# Reshaping a minibinder against a Hymenobacter DUF4276 protein

Our target was a DUF4276 family protein from Hymenobacter. The site was a helix and its flanking loops, where positively charged side chains surrounded a small hydrophobic patch.

The target sequence: MAAKPKVVRVGLLGESPNDTEAIKVLLQRQHTSRITCFPLLERLTGGTLDSAKVLRALPVACARQRPDVVIVIRDLDALASNQVQLRLRQTYFDRVNREVGGRALYLLHIYEFEALLAADIQSFNALYKSACKIPGDPTQLVDPKKVLQHATRKSPRGAYHENHSAAVCAYLNYEQVVKNCRYFREFDAAFAQRLA

The starting design, an 84-residue minibinder: MSFLDFLFSSDGDDDEIDELIDELFDKLRDFAYMSNSLYDEADEEGNEEAVPFLKDLLDLIYYLFYEVWDYDEERKKKKKKKKK

Structure prediction before any mutation:
Amino acid sequence: MAAKPKVVRVGLLGESPNDTEAIKVLLQRQHTSRITCFPLLERLTGGTLDSAKVLRALPVACARQRPDVVIVIRDLDALASNQVQLRLRQTYFDRVNREVGGRALYLLHIYEFEALLAADIQSFNALYKSACKIPGDPTQLVDPKKVLQHATRKSPRGAYHENHSAAVCAYLNYEQVVKNCRYFREFDAAFAQRLA
Amino acid sequence: MSFLDFLFSSDGDDDEIDELIDELFDKLRDFAYMSNSLYDEADEEGNEEAVPFLKDLLDLIYYLFYEVWDYDEERKKKKKKKKK
């Protein structure tokens, strides 16, 4: 009898559908039929994840949708040297983890999500026909969204916009992102442990 | 019910209505925790009668939570319009 793969149910929690769809695309490509990703909350509409209403919704959503892992997606909106902001984000993640029964796995983008896209700048440039250069570690970029928007301003595909995020993630090389982006490499290792 | 009648009849007590809505969210969250625990217990025991009932109950709690959410969102939109 062939080995029976267990499908891991992955709930995604982010501020907007762009956040969750981008990460869904990236993880689903890498792990294929080993996981199934879904947004944990239906009514998230660009508001803050900090609201009491959102936190109260988490146990209700988990009881109905029964995720095995909940990936909590958030931007730091600062460089990693900002210890105050790091502690605030950690406090938030700890609160969410309690509400989802200890099933949370943190994905904290440093500076913001676009650092992830910059981690495979070669694929990004091929997609937009641009020539952006990322000096070393993409997590050192302040405002990487504006960096990518500027680098693509003359692209025949149009300048990068945040609603392109899922389409860009469909094009990225997963191994390059893991190689070049430390926070994502750490996330990937932790996620692999949850899949074991 | 008398709480619902109070809410609809008391236009000037927006802060009290906000507090009651927050309490309702807390109660629904707690009910979801309790019902999920009962569902897990019934499922583990193979209780063929209780499992479908508890699954239906979890669905109802989910939909009720979002009915309250939608009500709260519409009420807050009306407050913004009145303040011009």

Nothing here was measured at the bench; every structure and every effect on binding was computed.

At the outset, the binder's second helix ran past target Arg56, Pro59 and Arg66, while its third faced target Arg43, Lys53, Val60 and Arg64. At each step, a script made substitutions in the incumbent, the best design up to that point, and the result was compared with it.

## Step 1: D26S and Y66H

We began with D26S and Y66H, and the modelled interaction got much weaker. Binder Asp26 had formed a salt bridge with target Arg56, and binder Tyr66 had rested against target Arg43. Serine gave up the charge, which may have mattered, but the variant could not be placed reliably on the target. The starting design stayed.

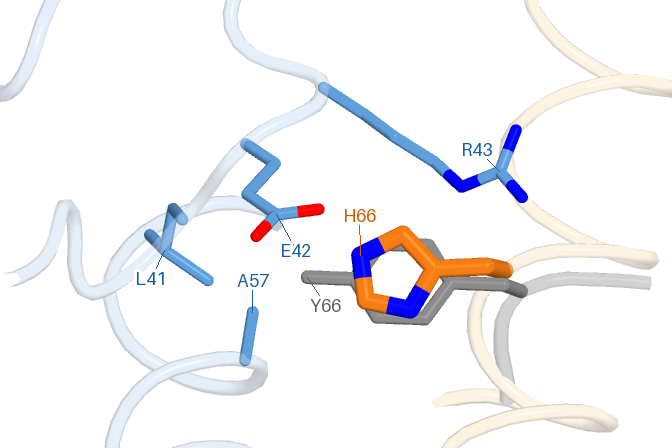
Y66H, with the old side chain in gray, the new one in orange, and target residues including Glu42 and Arg43 in blue. The close-ups each come from a single predicted structure, whose polar contacts are dashed; the text counts only contacts that most of the models share.

## Step 2: Y66W and W69R

Y66W with W69R weakened the modelled interaction sharply. Both original rings had touched target Arg43, and binder Trp69 had also covered target Lys53 and Val54. No dependable pose emerged, though an arginine among those positive charges would plausibly have been repelled.

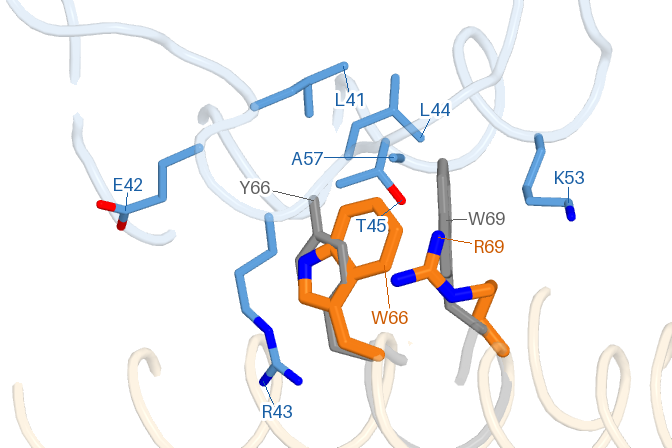
Y66W and W69R beside target Arg43, Leu44 and Lys53.

## Step 3: F25N and Y33R

With F25N and Y33R, the modelled interaction got weaker. Binder Arg33 stayed against target Pro59 and turned a hydrogen bond with target Glu99 into a salt bridge. However, binder Phe25 had lain across target Lys53 and Arg56, and asparagine only grazed the latter. The lost packing perhaps outweighed the new charge pair.

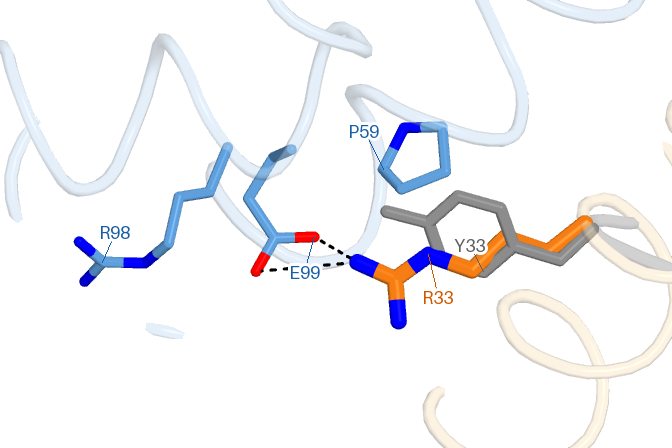
Y33R near target Pro59, Arg98 and Glu99.

## Step 4: N36V and D70Y

Next came N36V and D70Y, and a far weaker modelled interaction. Binder Asn36 had touched target Ala63 and hydrogen-bonded to target Arg66, a bond that valine's side chain could not make. Binder Asp70 had paired with target Arg43. Without a trustworthy structure, the cause remained open.

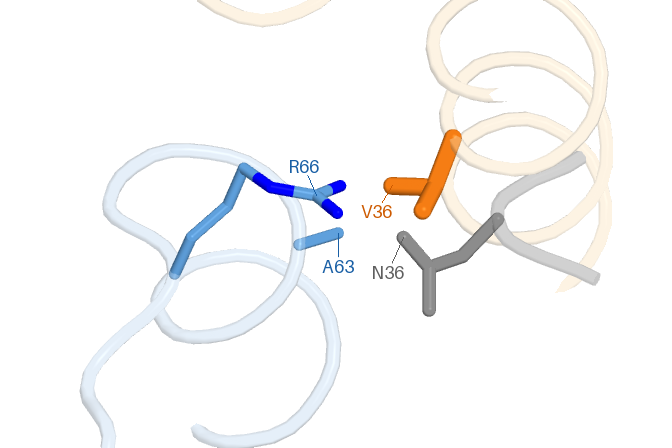
N36V with target Ala63 and Arg66.

## Step 5: D26T and D72N

D26T and D72N left the modelled interaction much weaker. The binder's aspartates had made salt bridges with target Arg56 and Lys53, respectively. The new pose was uncertain, but removing negative charge probably reduced the attraction to this basic site.

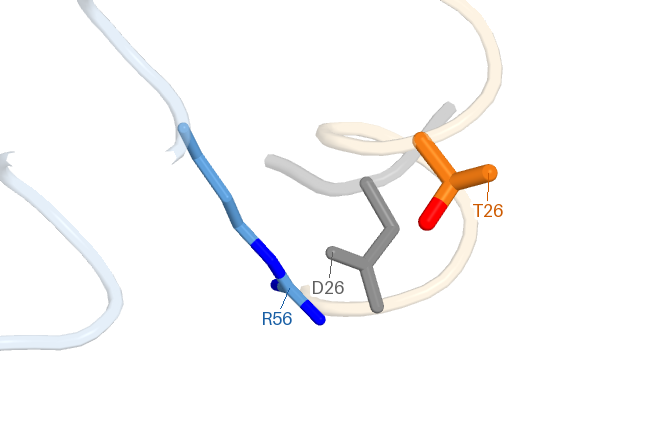
D26T next to target Arg56.

## Step 6: A32S and D70N

With A32S and D70N, the modelled interaction got stronger, and this design became the incumbent. Binder Ser32 sat against target Val60, as alanine had, while binder Asn70 lost the salt bridge to target Arg43 and found no lasting partner. Those changes hardly explained the gain. It may have come from shifts nearby, where binder Tyr62 and Tyr66 now reached target Leu44, although other contacts fell away.

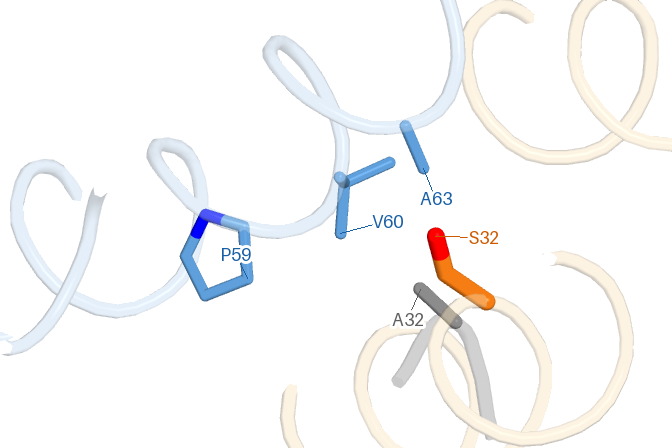
A32S facing target Pro59, Val60 and Ala63.

## Step 7: F25D and Y62V

F25D and Y62V greatly weakened the modelled interaction. Binder Tyr62 had nestled among target Leu44, Val60, Ala61 and Arg64 and hydrogen-bonded to the backbone of target Glu42; binder Phe25 had leaned on target Lys53. No convincing pose remained, presumably because the smaller replacements could not cover the same surface.

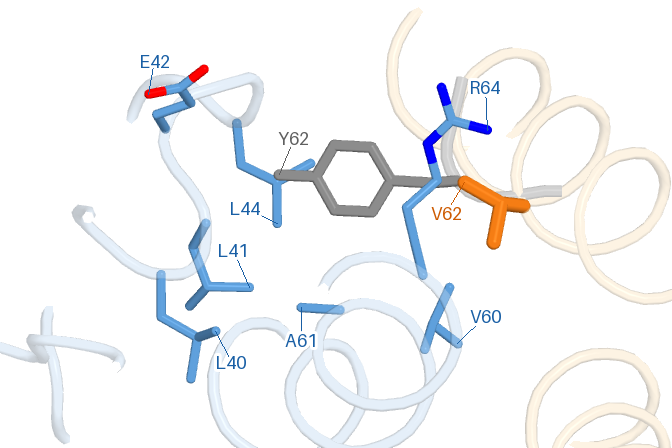
Y62V amid target Glu42, Leu44, Val60, Ala61 and Arg64.

## Step 8: D22E and W69F

After D22E and W69F, the modelled interaction was far weaker. Binder Glu22 kept the salt bridge to target Arg56 and added a backbone hydrogen bond. Binder Phe69 retained target Leu44, Lys53 and Val54, but lost tryptophan's contacts with Thr45 and Gly47. Packing also slipped at binder Asp26 and Tyr62. These modest changes did not clearly explain so large a drop, or which substitution caused it.

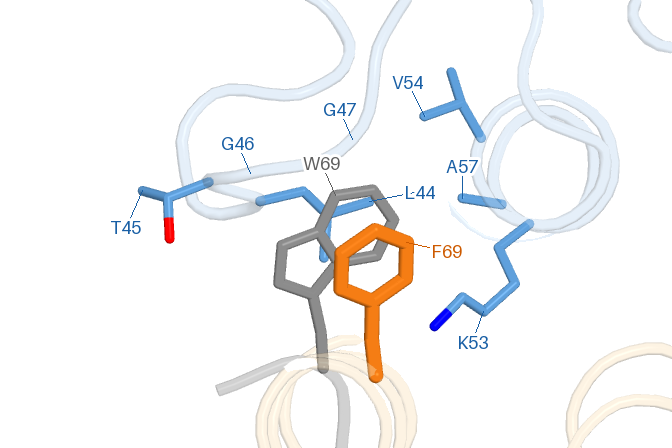
W69F among target Leu44, Thr45, Gly47, Lys53 and Val54.

## Step 9: D22N and D59S

D22N and D59S produced a weaker modelled interaction. The salt bridges from binder Asp22 to target Arg56 and from binder Asp59 to target Arg64 both dwindled to glancing contacts. Neutral polar groups seemed poor replacements for carboxylates opposite these arginines.

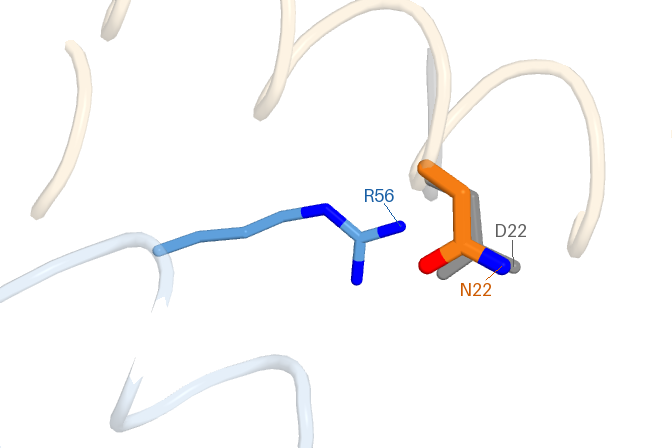
D22N alongside target Arg56.

## Step 10: R29H and D40N

When R29H and D40N went in, the modelled interaction weakened. Histidine at binder position 29 removed a positive charge near target Arg56 and kept contact with Pro59, but lost Val60. At binder position 40, the salt bridge to target Arg66 became a hydrogen bond. Either loss could have outweighed the relief from repulsion.

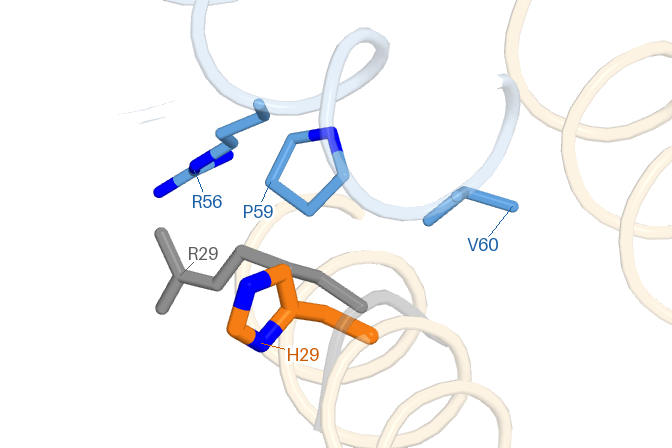
R29H near target Arg56, Pro59 and Val60.

## Step 11: Y63D and Y66V

Y63D and Y66V strengthened the modelled interaction, and both were carried forward. Binder Tyr63 had hydrogen-bonded to target Arg64; aspartate instead formed a salt bridge with target Arg43. Binder Val66 maintained the packing against target Arg43 and Leu44 without a ring, and binder Asn70 gained a hydrogen bond to that arginine's backbone. Better charge matching was a plausible reason, although neither substitution was tested alone.

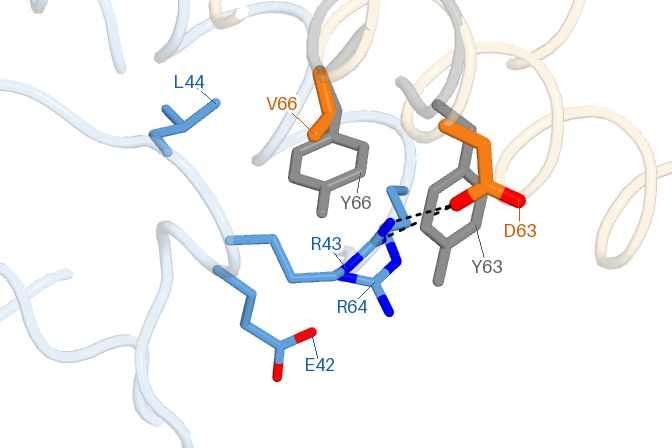
Y63D and Y66V with target Glu42, Arg43, Leu44 and Arg64.

## Step 12: R29F and W69R

R29F with W69R made the modelled interaction much weaker. The binder adopted a different pose: its residue 29 left target Pro59 for a surface including Leu127, Tyr128 and His164. Its residue 69 left target Leu44, Thr45, Lys53 and Val54 for Tyr171 and the like-charged Arg29 of the target. As in step 2, arginine at binder position 69 appeared ill suited to the original site.

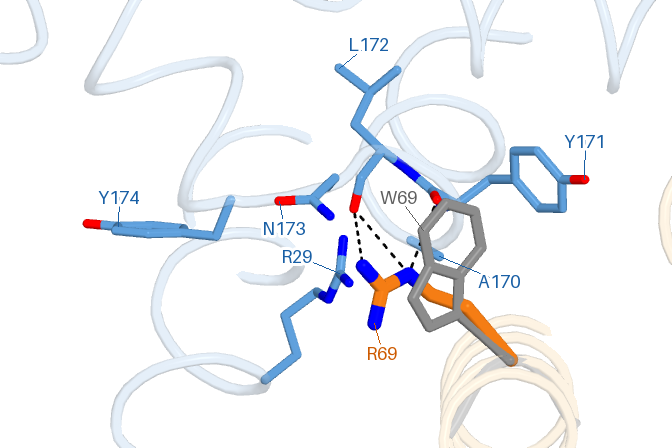
W69R near target Arg29 and Tyr171, with the old binder laid onto the new pose.

## Step 13: R29Q and L58M

The pair R29Q and L58M gave a weaker modelled interaction. Binder Gln29 exchanged target Pro59 for Val60 and a hydrogen bond to the Arg56 backbone. Binder Leu58 had fitted against target Ala63, whereas the more flexible methionine only brushed that area. Looser packing, also seen at binder Asp22, Tyr62 and Phe65, may have been the cost.

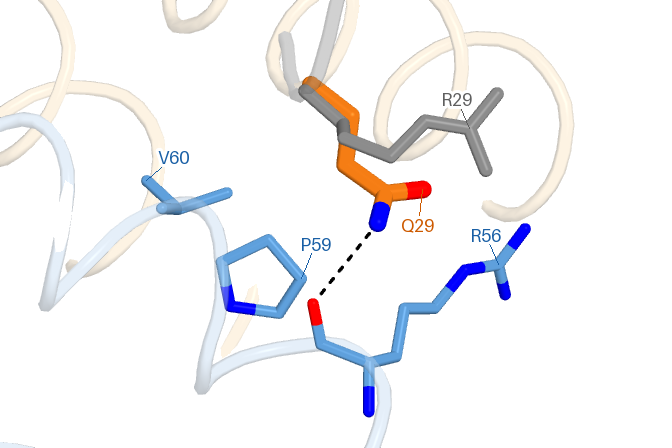
R29Q beside target Arg56, Pro59 and Val60.

## Step 14: R29S and W69F

After R29S and W69F, the modelled interaction was stronger, giving us a new incumbent. Binder Ser29 gave up target Pro59 and scarcely reached Val60. Binder Phe69 lost tryptophan's hydrogen bond to the target Thr45 backbone, but kept Leu44, Lys53 and Val54 and added Gly46. Recall that W69F was also in step 8. The contrast suggested that this hydrogen bond was dispensable, and that the accompanying substitution or the surrounding sequence mattered.

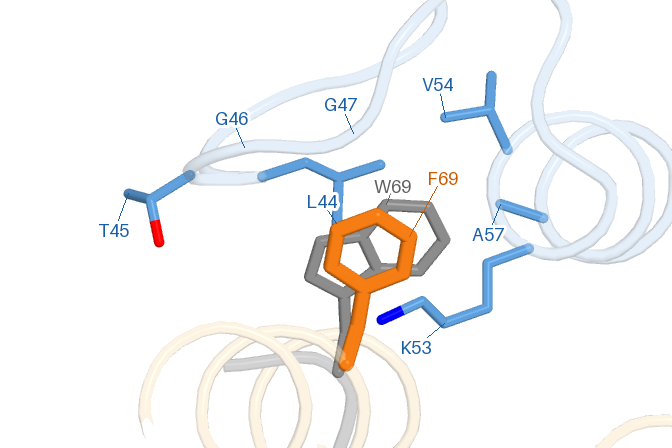
W69F against target Leu44, Thr45, Gly46, Lys53 and Val54.

## Step 15: F25Y and Y62M

With F25Y and Y62M, the modelled interaction became far weaker. Binder Tyr25 preserved the contacts with target Lys53 and Arg56. Binder Met62 still met target Val60, Ala61 and Arg64, but lost Glu42 and Arg43, including the backbone hydrogen bond. Binder Asp22, Asn70 and Glu73 lost polar contacts too. Position 62 was the likelier cause, since its tyrosine had spanned the target's helix and loop.

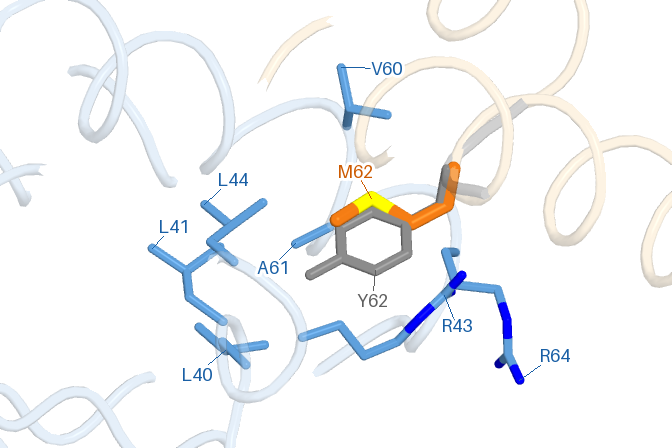
Y62M among target Arg43, Val60, Ala61 and Arg64.

## Step 16: D22Y and V66Q

D22Y and V66Q weakened the modelled interaction. Binder Tyr22 lay against target Lys53 and Arg56, sacrificing the salt bridge and backbone hydrogen bond to the arginine. Binder Gln66 kept valine's contacts and added a hydrogen bond to target Arg43, while binder Tyr62 lost touch with that residue. The additions apparently failed to repay the losses.

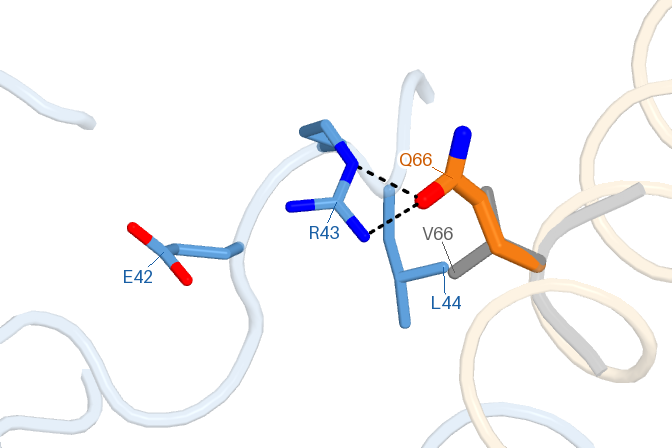
V66Q facing target Glu42, Arg43 and Leu44.

## Step 17: S29Y and Y62N

S29Y together with Y62N yielded a much weaker modelled interaction. Binder Tyr29 regained target Pro59, but binder Asn62 held only target Val60 and Arg64, losing Glu42, Arg43 and Ala61. Asparagine was probably too short to do tyrosine's job, consistent with the valine and methionine variants.

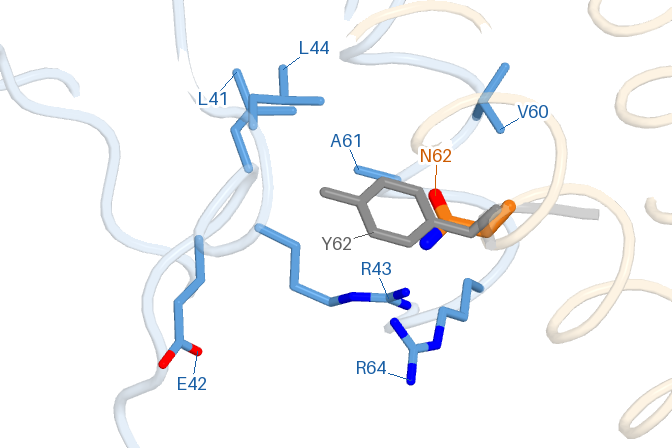
Y62N with target Glu42, Arg43, Val60, Ala61 and Arg64.

## Step 18: F25L and N70K

With F25L and N70K, the modelled interaction got weaker, and the incumbent stood. Binder Leu25 kept target Arg56 but lost Lys53. Binder Asn70 had by now been hydrogen-bonding to target Thr45 and the Arg43 backbone; lysine kept only the latter and brought positive charge toward a basic loop. Either substitution might have hurt.

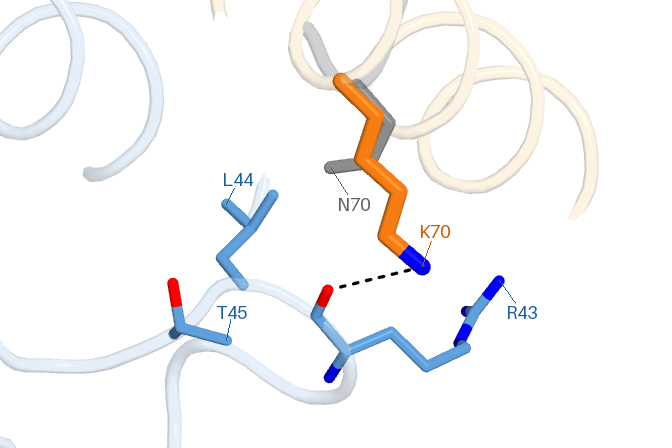
N70K beside target Arg43, Leu44 and Thr45.

## The resulting design

The best design came from step 14 and carried R29S, A32S, Y63D, Y66V, W69F and D70N. Its modelled interaction was far stronger than that of the starting design, and its interface was predicted with confidence.

Its sequence: MSFLDFLFSSDGDDDEIDELIDELFDKLSDFSYMSNSLYDEADEEGNEEAVPFLKDLLDLIYDLFVEVFNYDEERKKKKKKKKK

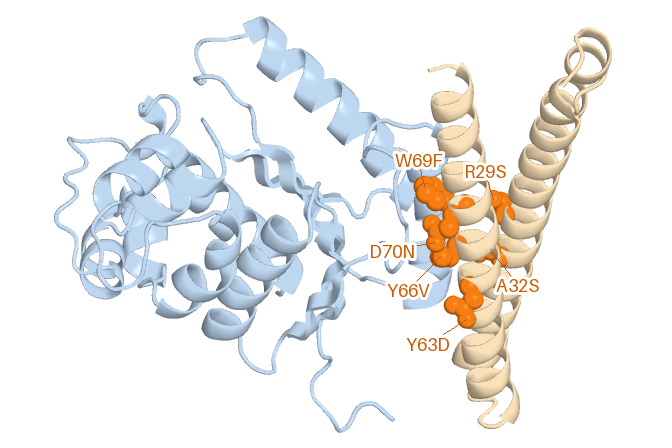
The whole final complex, with the target in pale blue, the binder in pale orange, and side chains that differ from the start as orange spheres.

So what did this target want? Substitutions always came in pairs, so the lessons for single positions were inferences. The predictions favored an aromatic center on the binder, above all Tyr62, which covered target Val60 and Ala61 while bonding to the Glu42 backbone. Binder Phe25 and Phe69 lay against target Lys53 and its neighbors, and binder Phe65, never varied, covered target Arg56, Ala57 and Val60.

Around that center, the predictions favored acids on the binder: Asp22 and Asp26 for target Arg56, Asp40 for target Arg66, Asp59 for target Arg64, Asp63 for target Arg43, and Asp72 and Glu73 for target Lys53. Binder position 70 was an exception, where neutral asparagine served by hydrogen-bonding to the target's loop. Small side chains sufficed elsewhere, with serine at binder positions 29 and 32 and valine at 66.

The changes to avoid, by these predictions, were replacing binder Tyr62, removing the ring at position 25, neutralizing the acids facing target Arg56, and putting positive charge at binder positions 69 or 70.